The target is DNA-directed RNA polymerase subunit Rpo4 from a Candidatus Woesearchaeota archaeon.

Target sequence: MGNVKILSEEPLTLSEVKTKLTEIKKRDKELSERGEKVREYLETFASLDTKKVKEIREKLVGLNIPRLKERHYAKVIDIMPTEIDSLRLLFSAEAVTVKQEDLKRIVDIVNEYT

Starting binder sequence: GRRILTIYIIIALFNKETKDFKVMFLEVDKEDVKQALEKLGGDDVEKLKEKSEKNAIEKFENSGKYIIIDAEVFVVEDQ

Here is the predicted structure of the unmutated complex.
């Protein structure tokens, strides 16, 4: 027994993982050693509340940019790049090229929340 | 009577290769559930959940790609 079917996969932003680890620690009174290292990392970098994360994600997905996947939008939310050059650098690191028009649409959404 | 159970698992994990987090929503193979329940005498749903969780965690850990953050198992009885 061990065969499983993957019904869905959903990338998580840093804020969503921070919330999840907090819930796990409250439930179990402890985290695994690796979970604690991740939690410490997230204390430094995950500042957006999850309601805003949900709103931003919905708006980004709604742009319908063909080459971008959920993991790209999770990275945008994690970094919140406010300028096109910053966003272009982010996508260059992900080996994806996005045209200028779409970069501007993304940056405009990010600036609504900054 | 005879029970027909569906087992779902939610796994939160870190992908060491892509350096990102995700949640997977899984369904355990229905025939595997049926056979496991029969081996347990048809009634030990809690043991069935434990085995299902352990097998799913091992599957993803044994790939070498993931760190498992959490897993949660849900059992639904079919009509």
């Amino acid at each position: 027994m061990g065969n499983v079917k993957i019904l869905s996969e959903e990338p998580l932003t840093l804020s969503e993982v921070k919330t999840k680890l907090t819930e796990i620690k409250k439930r179990d009174k402890e985290l695994s050693e690796r979970g604690e290292k991740v939690r410490e990392y997230l204390e430094t970098f995950a500042s957006l509340d999850t309601k805003k994360v949900k709103e931003i994600r919905e708006k980004l997905v709604g742009l319908n940019i063909p080459r971008l996947k959920e993991r790209h939008y999770a990275k945008v939310i994690d970094i919140m790049p406010t300028e096109i050059d910053s966003l272009r650098l982010l996508f260059s690191a992900e080996a994806v090229t996005v045209k200028q028009e779409d970069l501007k649409r993304i940056v405009d959404i990010v600036n609504e929340y900054t | 009577g005879r029970r027909i159970l569906t087992i779902y698992i939610i796994i939160a994990l870190f992908n060491k290769e892509t350096k990102d987090f995700k949640v997977m929503f899984l369904e355990v193979d229905k025939e595997d559930v049926k056979q496991a329940l029969e081996k347990l005498g048809g009634d030990d749903v809690e043991k069935l959940k434990e085995k299902s969780e352990k097998n799913a965690i091992e599957k993803f850990e044994n790939s070498g790609k993931y760190i498992i953050i959490d897993a949660e198992v849900f059992v639904v009885e079919d009509q």

Every structure and every effect on binding described here is a computer prediction, not a measurement.

Is the F25L + I67E mutant worth synthesizing if the goal is tighter binding?

Result: No, it is predicted to bind worse than the reference, meaning the best design so far, here the starting binder. Binder Phe25, in strand 2, forms backbone hydrogen bonds with target Leu7 and Ser8 and rests against Leu7. Binder Ile67, in strand 3, touches target Arg34. The mutant cannot be placed reliably on the target, and neither replacement can be singled out.

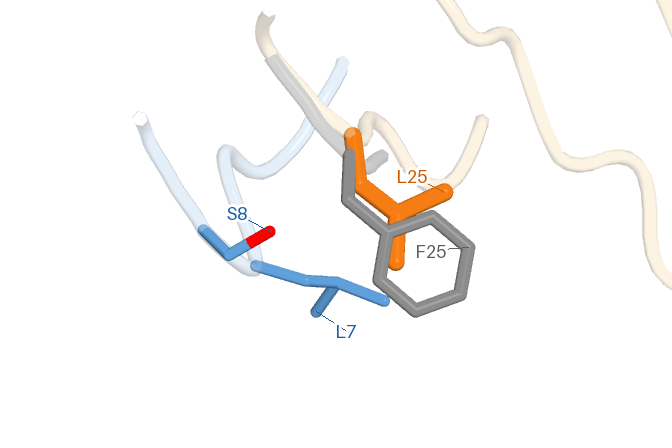
F25L near target Leu7 and Ser8, with the old side chain gray, the new one orange and target residues blue. Throughout, dashed lines are the polar contacts of just the one model drawn; the discussion ignores those that don't recur across predictions.

Does binding get worse or better with L26I + I67E?

Result: Worse, according to the prediction. Binder Leu26, in strand 2, lies against target Val4 and Ile6. Isoleucine keeps its size but branches nearer the backbone, while Glu67 brings a negative charge to the position facing target Arg34. The chemistry looks reasonable, but the modelled complex is too uncertain to explain the decline.

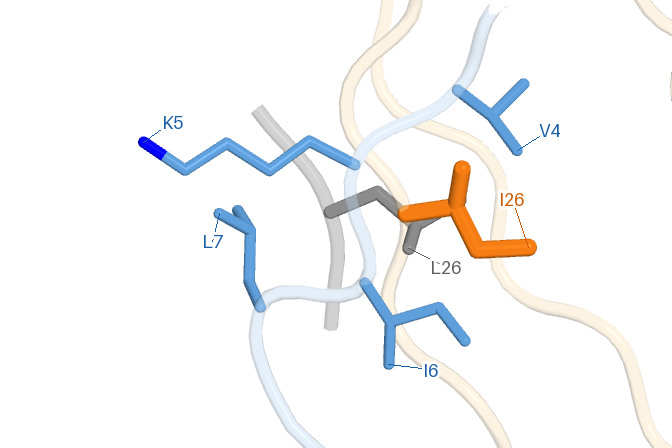
L26I near target Val4, Lys5, Ile6 and Leu7.

If F25L + D70E were built, would it beat the reference at binding?

Result: Probably not; it is predicted to fall short. Binder Asp70, in strand 3, forms salt bridges with target Lys20 and Arg27 and touches Ile24. This mutant lengthens that acid and removes the binder's Phe25 ring from beside target Leu7. No dependable binding mode emerges, and either change could be responsible.

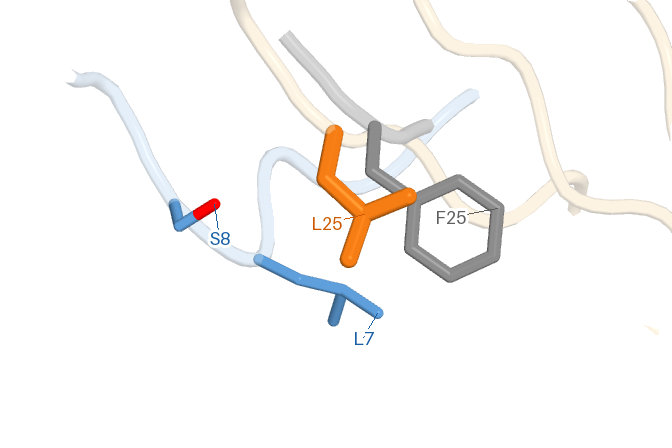
F25L beside target Leu7 and Ser8.

If K59V were the only difference from the reference, would binding remain the same?

Result: No, it is expected to decrease. Binder Lys59, in helix 2, leans on target Val4. Lysine's long hydrocarbon stem can serve as a packing surface, whereas valine may be too short and is less suited to a helix. The mutant's position on the target is uncertain.

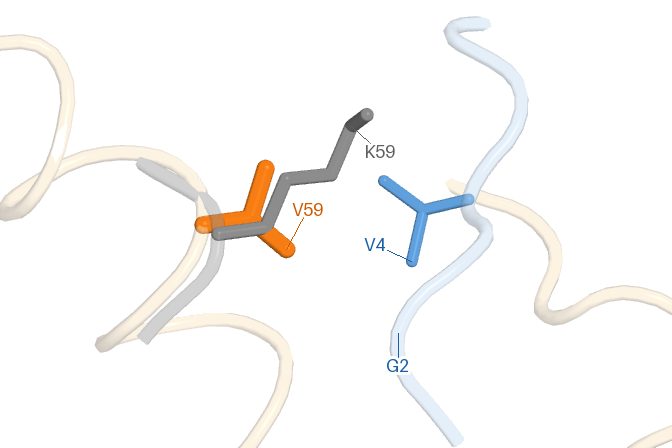
K59V near target Gly2 and Val4.

What happens to affinity when K22E + F25Y is introduced?

Result: Predicted affinity falls. Binder Lys22, in strand 2, touches target Glu9 and forms a salt bridge with it, so glutamate could turn attraction into repulsion. Binder Tyr25 also adds a hydroxyl to the ring beside target Leu7. The complex is poorly defined, and the two effects cannot be separated.

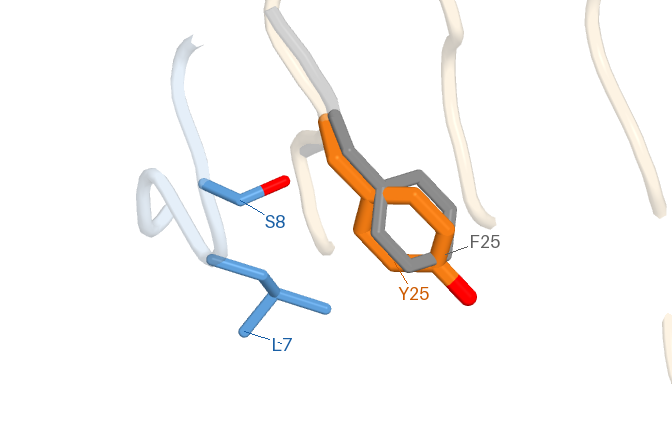
F25Y near target Leu7 and Ser8, with the mutant laid onto the earlier design's pose.

Is binding diminished in the T18S + L26F mutant?

Result: Yes, the prediction is that it is diminished. Binder Thr18, in a loop, only grazes target Lys75, and serine removes its methyl group. Binder Phe26 puts a bulky ring where leucine meets target Val4 and Ile6. Crowding is possible, but no trustworthy arrangement shows which change matters.

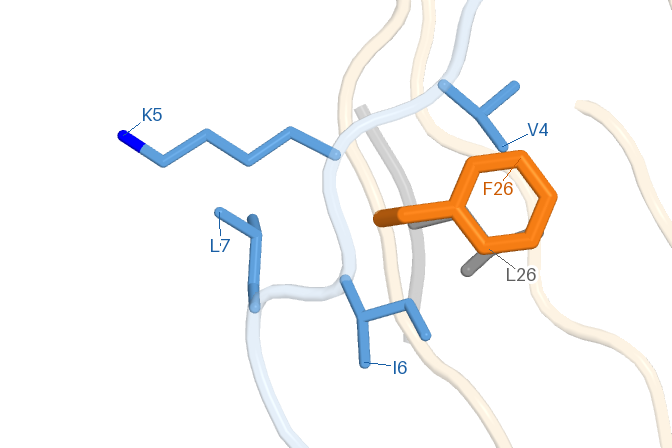
L26F near target Val4, Lys5, Ile6 and Leu7, with the mutant laid onto the earlier design's pose.

Would D20E be worth making for tighter binding?

Result: No, its computed binding is worse. Binder Asp20, in strand 2, has no lasting contact with the target, and glutamate adds just one methylene group. The mutant nevertheless lacks a convincing fit, which the contacts do not explain.

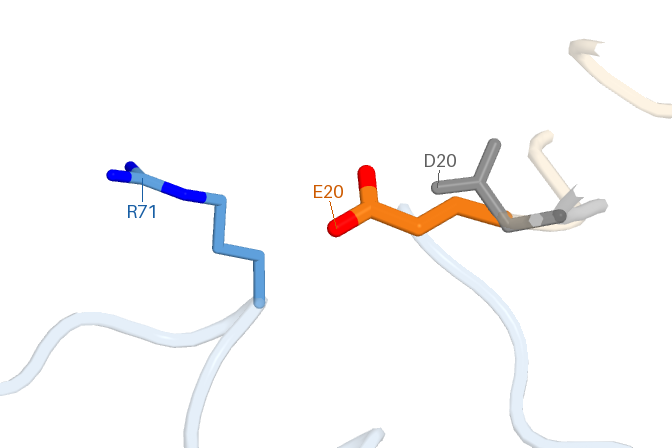
D20E near target Arg71.

Is binding better or worse with D70E alone?

Result: Worse, the prediction suggests. The binder keeps its negative charge, but the longer side chain may misplace it relative to target Lys20 and Arg27, the salt-bridge partners of Asp70. That is an inference, since the new contacts cannot be resolved.

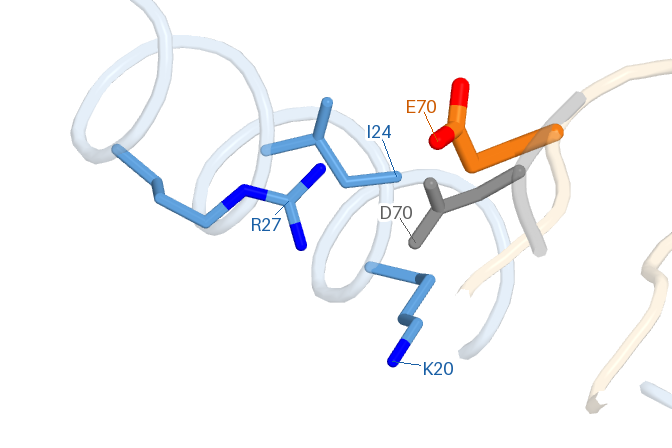
D70E near target Lys20, Ile24 and Arg27.

Assuming K22D were built, would it outdo the reference?

Result: Probably not; its modelled binding falls short, with no settled placement. Aspartate gives up both the positive charge and the long stem that binder Lys22 offers target Glu9. As with glutamate at this position, two neighboring acids may repel.

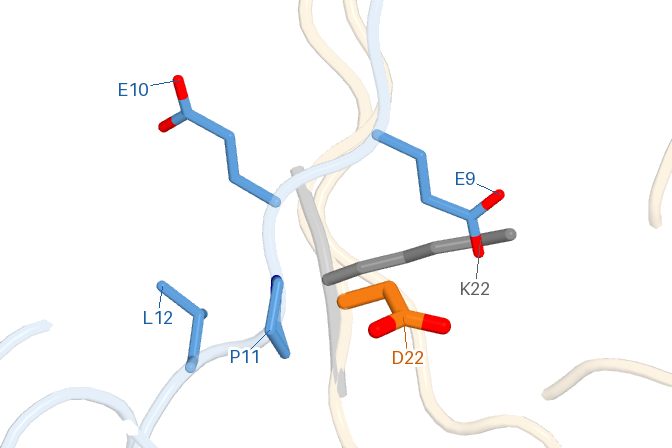
K22D near target Glu9, Glu10, Pro11 and Leu12.

With I69A as the only change, would binding stay the same?

Result: No, a decrease is predicted. Binder Ile69, in strand 3, just brushes target Leu21 and Ile24. Alanine may withdraw this light hydrophobic contact or weaken the strand, since it favors sheets less than isoleucine does. The complex is too ambiguous to tell.

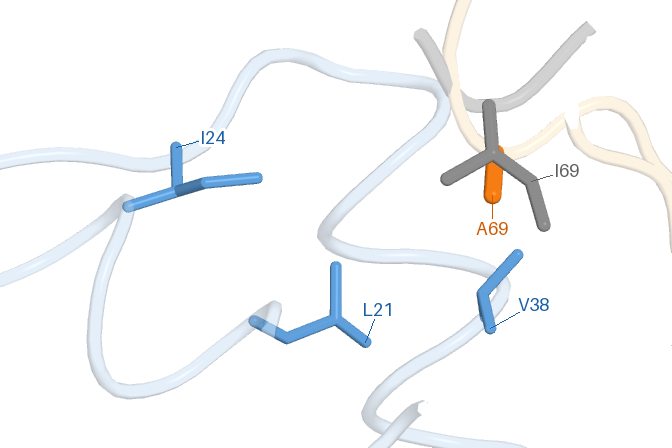
I69A near target Leu21, Ile24 and Val38.

How does affinity respond to Y8S?

Result: Computed affinity falls. Binder Tyr8, in strand 1, sits against target Leu7. Small, polar serine probably cannot cover that leucine as a ring does, and the mutant finds no clear place on the target.

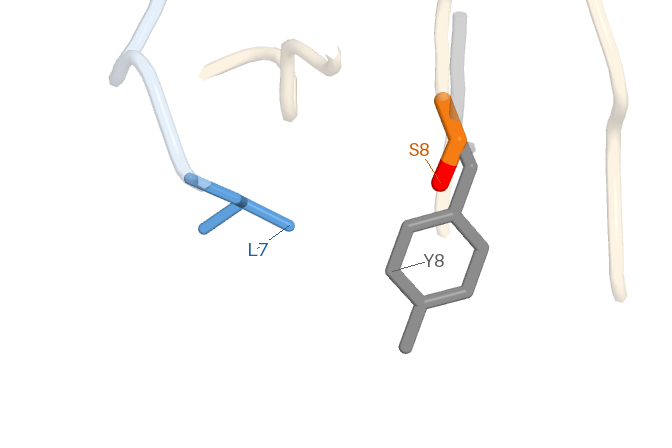
Y8S beside target Leu7.

Does M24E diminish binding?

Result: Yes, weaker binding is expected. Binder Met24, in strand 2, lies along target Glu9. Replacing this neutral, flexible side chain with an acid probably sets like charges together, although the mutant's own contacts are uncertain.

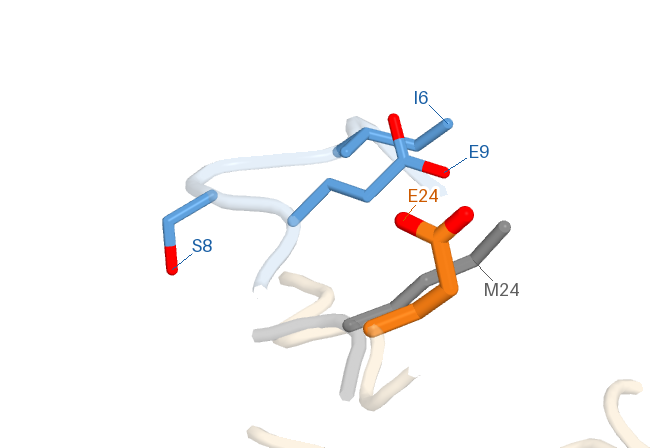
M24E near target Ile6, Ser8 and Glu9.

Is F21L + F25Y worth synthesizing to tighten binding?

Result: No, it is predicted to bind worse. Binder Phe21, in strand 2, makes a backbone hydrogen bond with target Leu12 and nestles against Leu14, Val17 and Val38. Leucine offers that hydrophobic patch less surface, while binder Tyr25 adds polarity near target Leu7. The binding mode is unresolved, as is each replacement's share.

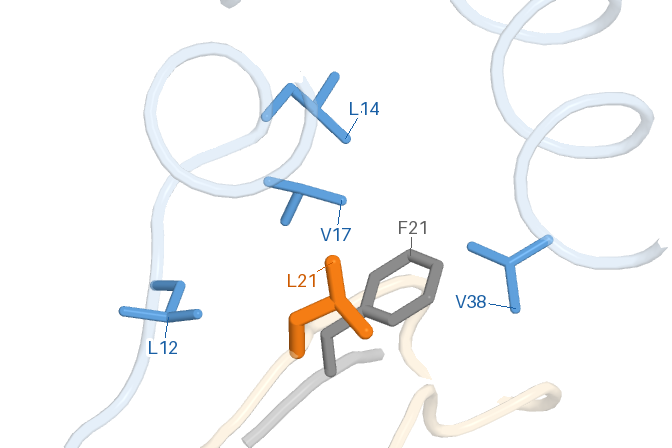
F21L near target Leu12, Leu14, Val17 and Val38.

Does F21V make binding worse or better?

Result: Worse, in the model. Valine suits a strand but is much smaller than the binder's Phe21, and probably cannot span target Leu14, Val17 and Val38. No reliable complex is obtained.

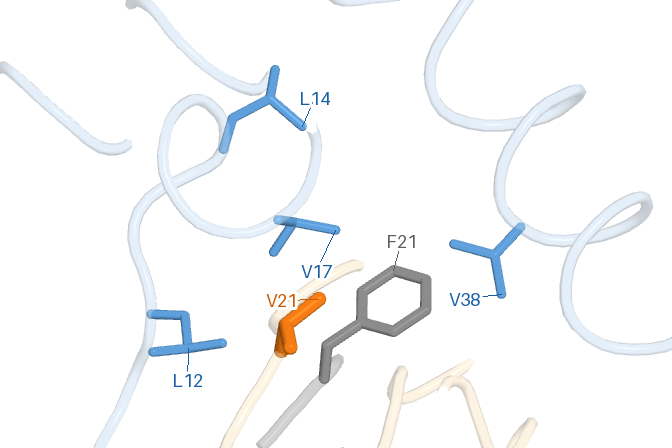
F21V near target Leu12, Leu14, Val17 and Val38.

Would F21I, once built, bind better than the reference?

Result: Probably not; the prediction puts it behind, without a well-defined fit. Isoleucine is larger than valine but still lacks a broad, flat face. The mutants at binder position 21 together suggest that the patch around target Leu14 and Val17 favors a ring over smaller aliphatic groups.

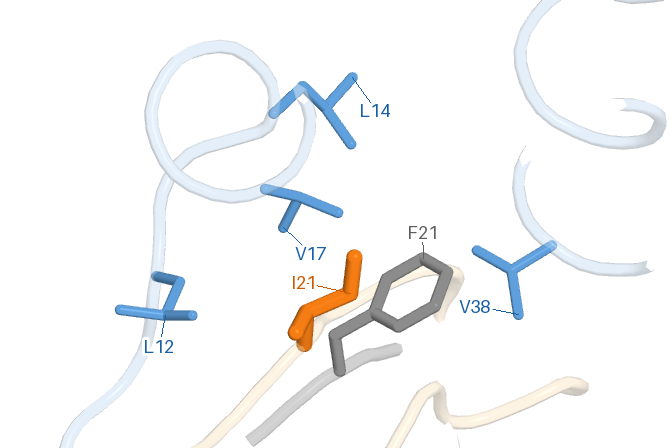
F21I near target Leu12, Leu14, Val17 and Val38.

If only Y8V were changed, would binding hold steady?

Result: No, it is computed to decrease, and the placement is doubtful. Valine is hydrophobic where serine is polar, yet neither matches binder Tyr8. The common problem may be too little reach toward target Leu7.

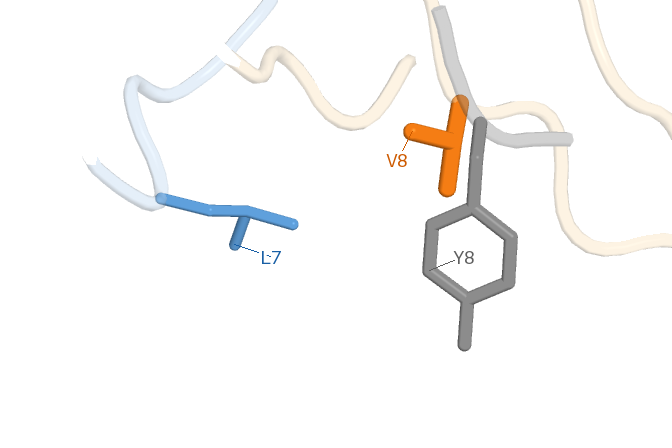
Y8V beside target Leu7.

What does K22R do to affinity?

Result: Expected affinity falls. Arginine could in principle preserve the salt bridge from binder Lys22 to target Glu9, yet no credible arrangement appears. Charge alone cannot account for all the mutants here, so lysine's shape or flexibility may also matter.

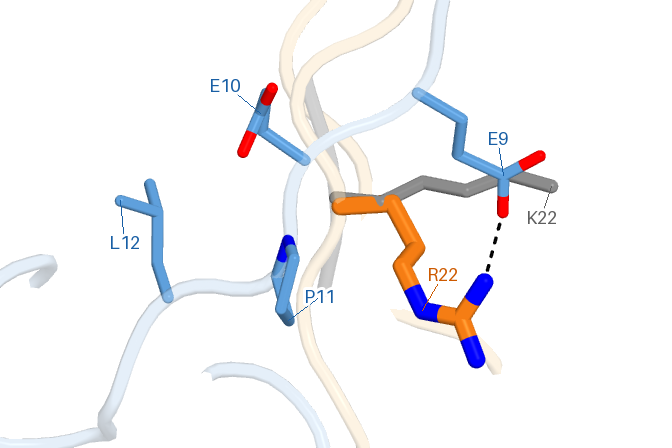
K22R near target Glu9, Glu10, Pro11 and Leu12.

Is binding diminished in the A12I mutant?

Result: No; it is predicted to be greatly enhanced, and this mutant becomes the reference. Binder Ala12, in strand 1, makes no consistent target contact, whereas Ile12 reaches Lys20 and Leu21 on a target helix. The larger, strand-friendly side chain probably fills a gap against the leucine and the lysine's hydrocarbon stem.

Other contacts shift too. Binder Phe60 now meets target Val4 and Ile6, and binder Ile69 gains a hydrogen bond with target Ser32 involving the backbone. Binder Phe21 loses touch with target Val38, and binder Asp70 gives up its contact with target Ile24 and its salt bridge with Arg27. The binder appears to settle somewhat differently.

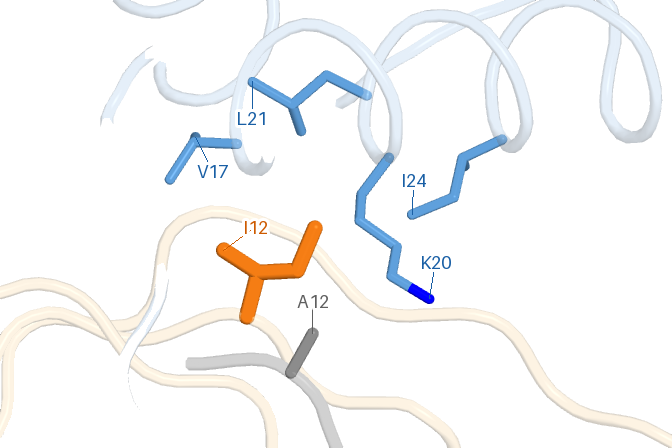
A12I near target Val17, Lys20, Leu21 and Ile24.

With Ile12 now in the binder, is L26I + I67E worth synthesizing for tighter binding?

Result: Yes, it is predicted to bind better, and both replacements are kept. Binder Ile26 preserves leucine's contacts with target Val4 and Ile6. Binder Glu67 still lies against target Arg34 and adds a salt bridge to it. Elsewhere, binder Asp20 gains contact and a salt bridge with target Lys75, and binder Glu72 touches target Asp28, while binder Lys19 loses a backbone hydrogen bond to Lys75.

The Arg34 salt bridge is a plausible contributor, but neither replacement is tested alone. The same pair fares worse in the starting binder, so its benefit seems to depend on the fit that Ile12 provides.

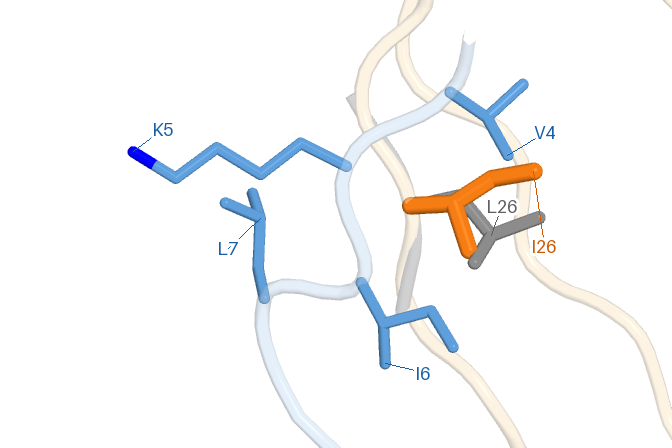
L26I near target Val4, Lys5, Ile6 and Leu7.

The best design overall is A12I + L26I + I67E, which has a confidently modelled interface and is predicted to bind far better than the starting binder.

Final binder sequence: GRRILTIYIIIILFNKETKDFKVMFIEVDKEDVKQALEKLGGDDVEKLKEKSEKNAIEKFENSGKYEIIDAEVFVVEDQ

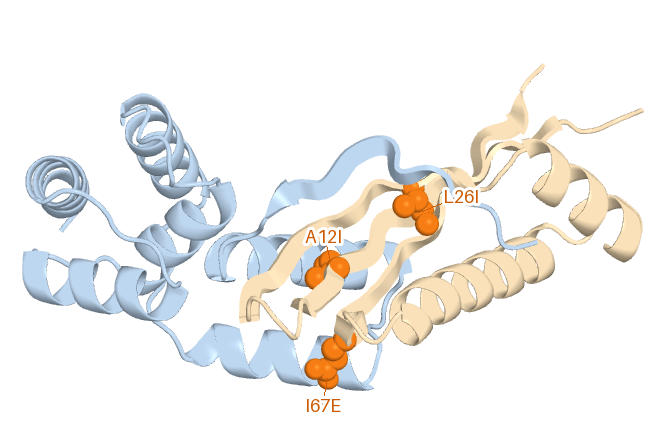
The whole final complex, with the target pale blue, the binder pale orange and the side chains that differ from the start as orange spheres.

The predictions favor a binder that pairs strand to strand with the target's N-terminal segment, through backbone hydrogen bonds from binder positions 21, 23, 25, 27 and 29. Around that pairing they favor hydrophobic cover: binder Phe21 on target Leu14 and Val17, binder Tyr8 and Phe25 on target Leu7, and binder Ile26 and Phe60 on target Val4 and Ile6, with the long binder Lys59 also reaching Val4. The clearest gain comes from isoleucine at binder position 12, against target Lys20 and Leu21. Binder Ile69 adds contact with target Leu21, Arg34 and Val38.

Among charged residues, the predictions favor binder Lys22 opposite target Glu9, with neutral Met24 alongside. Binder acids face the target's basic groups: Glu67 with Arg34, Asp20 with Arg71 and Lys75, and Glu72 with Arg27, though Glu72 also sits close to the like-charged target Asp28. Binder Asp70 ends up hydrogen bonding with target Ser32.

The predictions disfavor acids at binder positions 22 and 24, smaller side chains at 8, 21, 59 and 69, and even the conservative D20E, K22R and D70E. Position 25 is only ever changed alongside another, so the case for its phenylalanine is weaker. All these setbacks arise in the starting binder, and a replacement may behave differently once Ile12 is in place.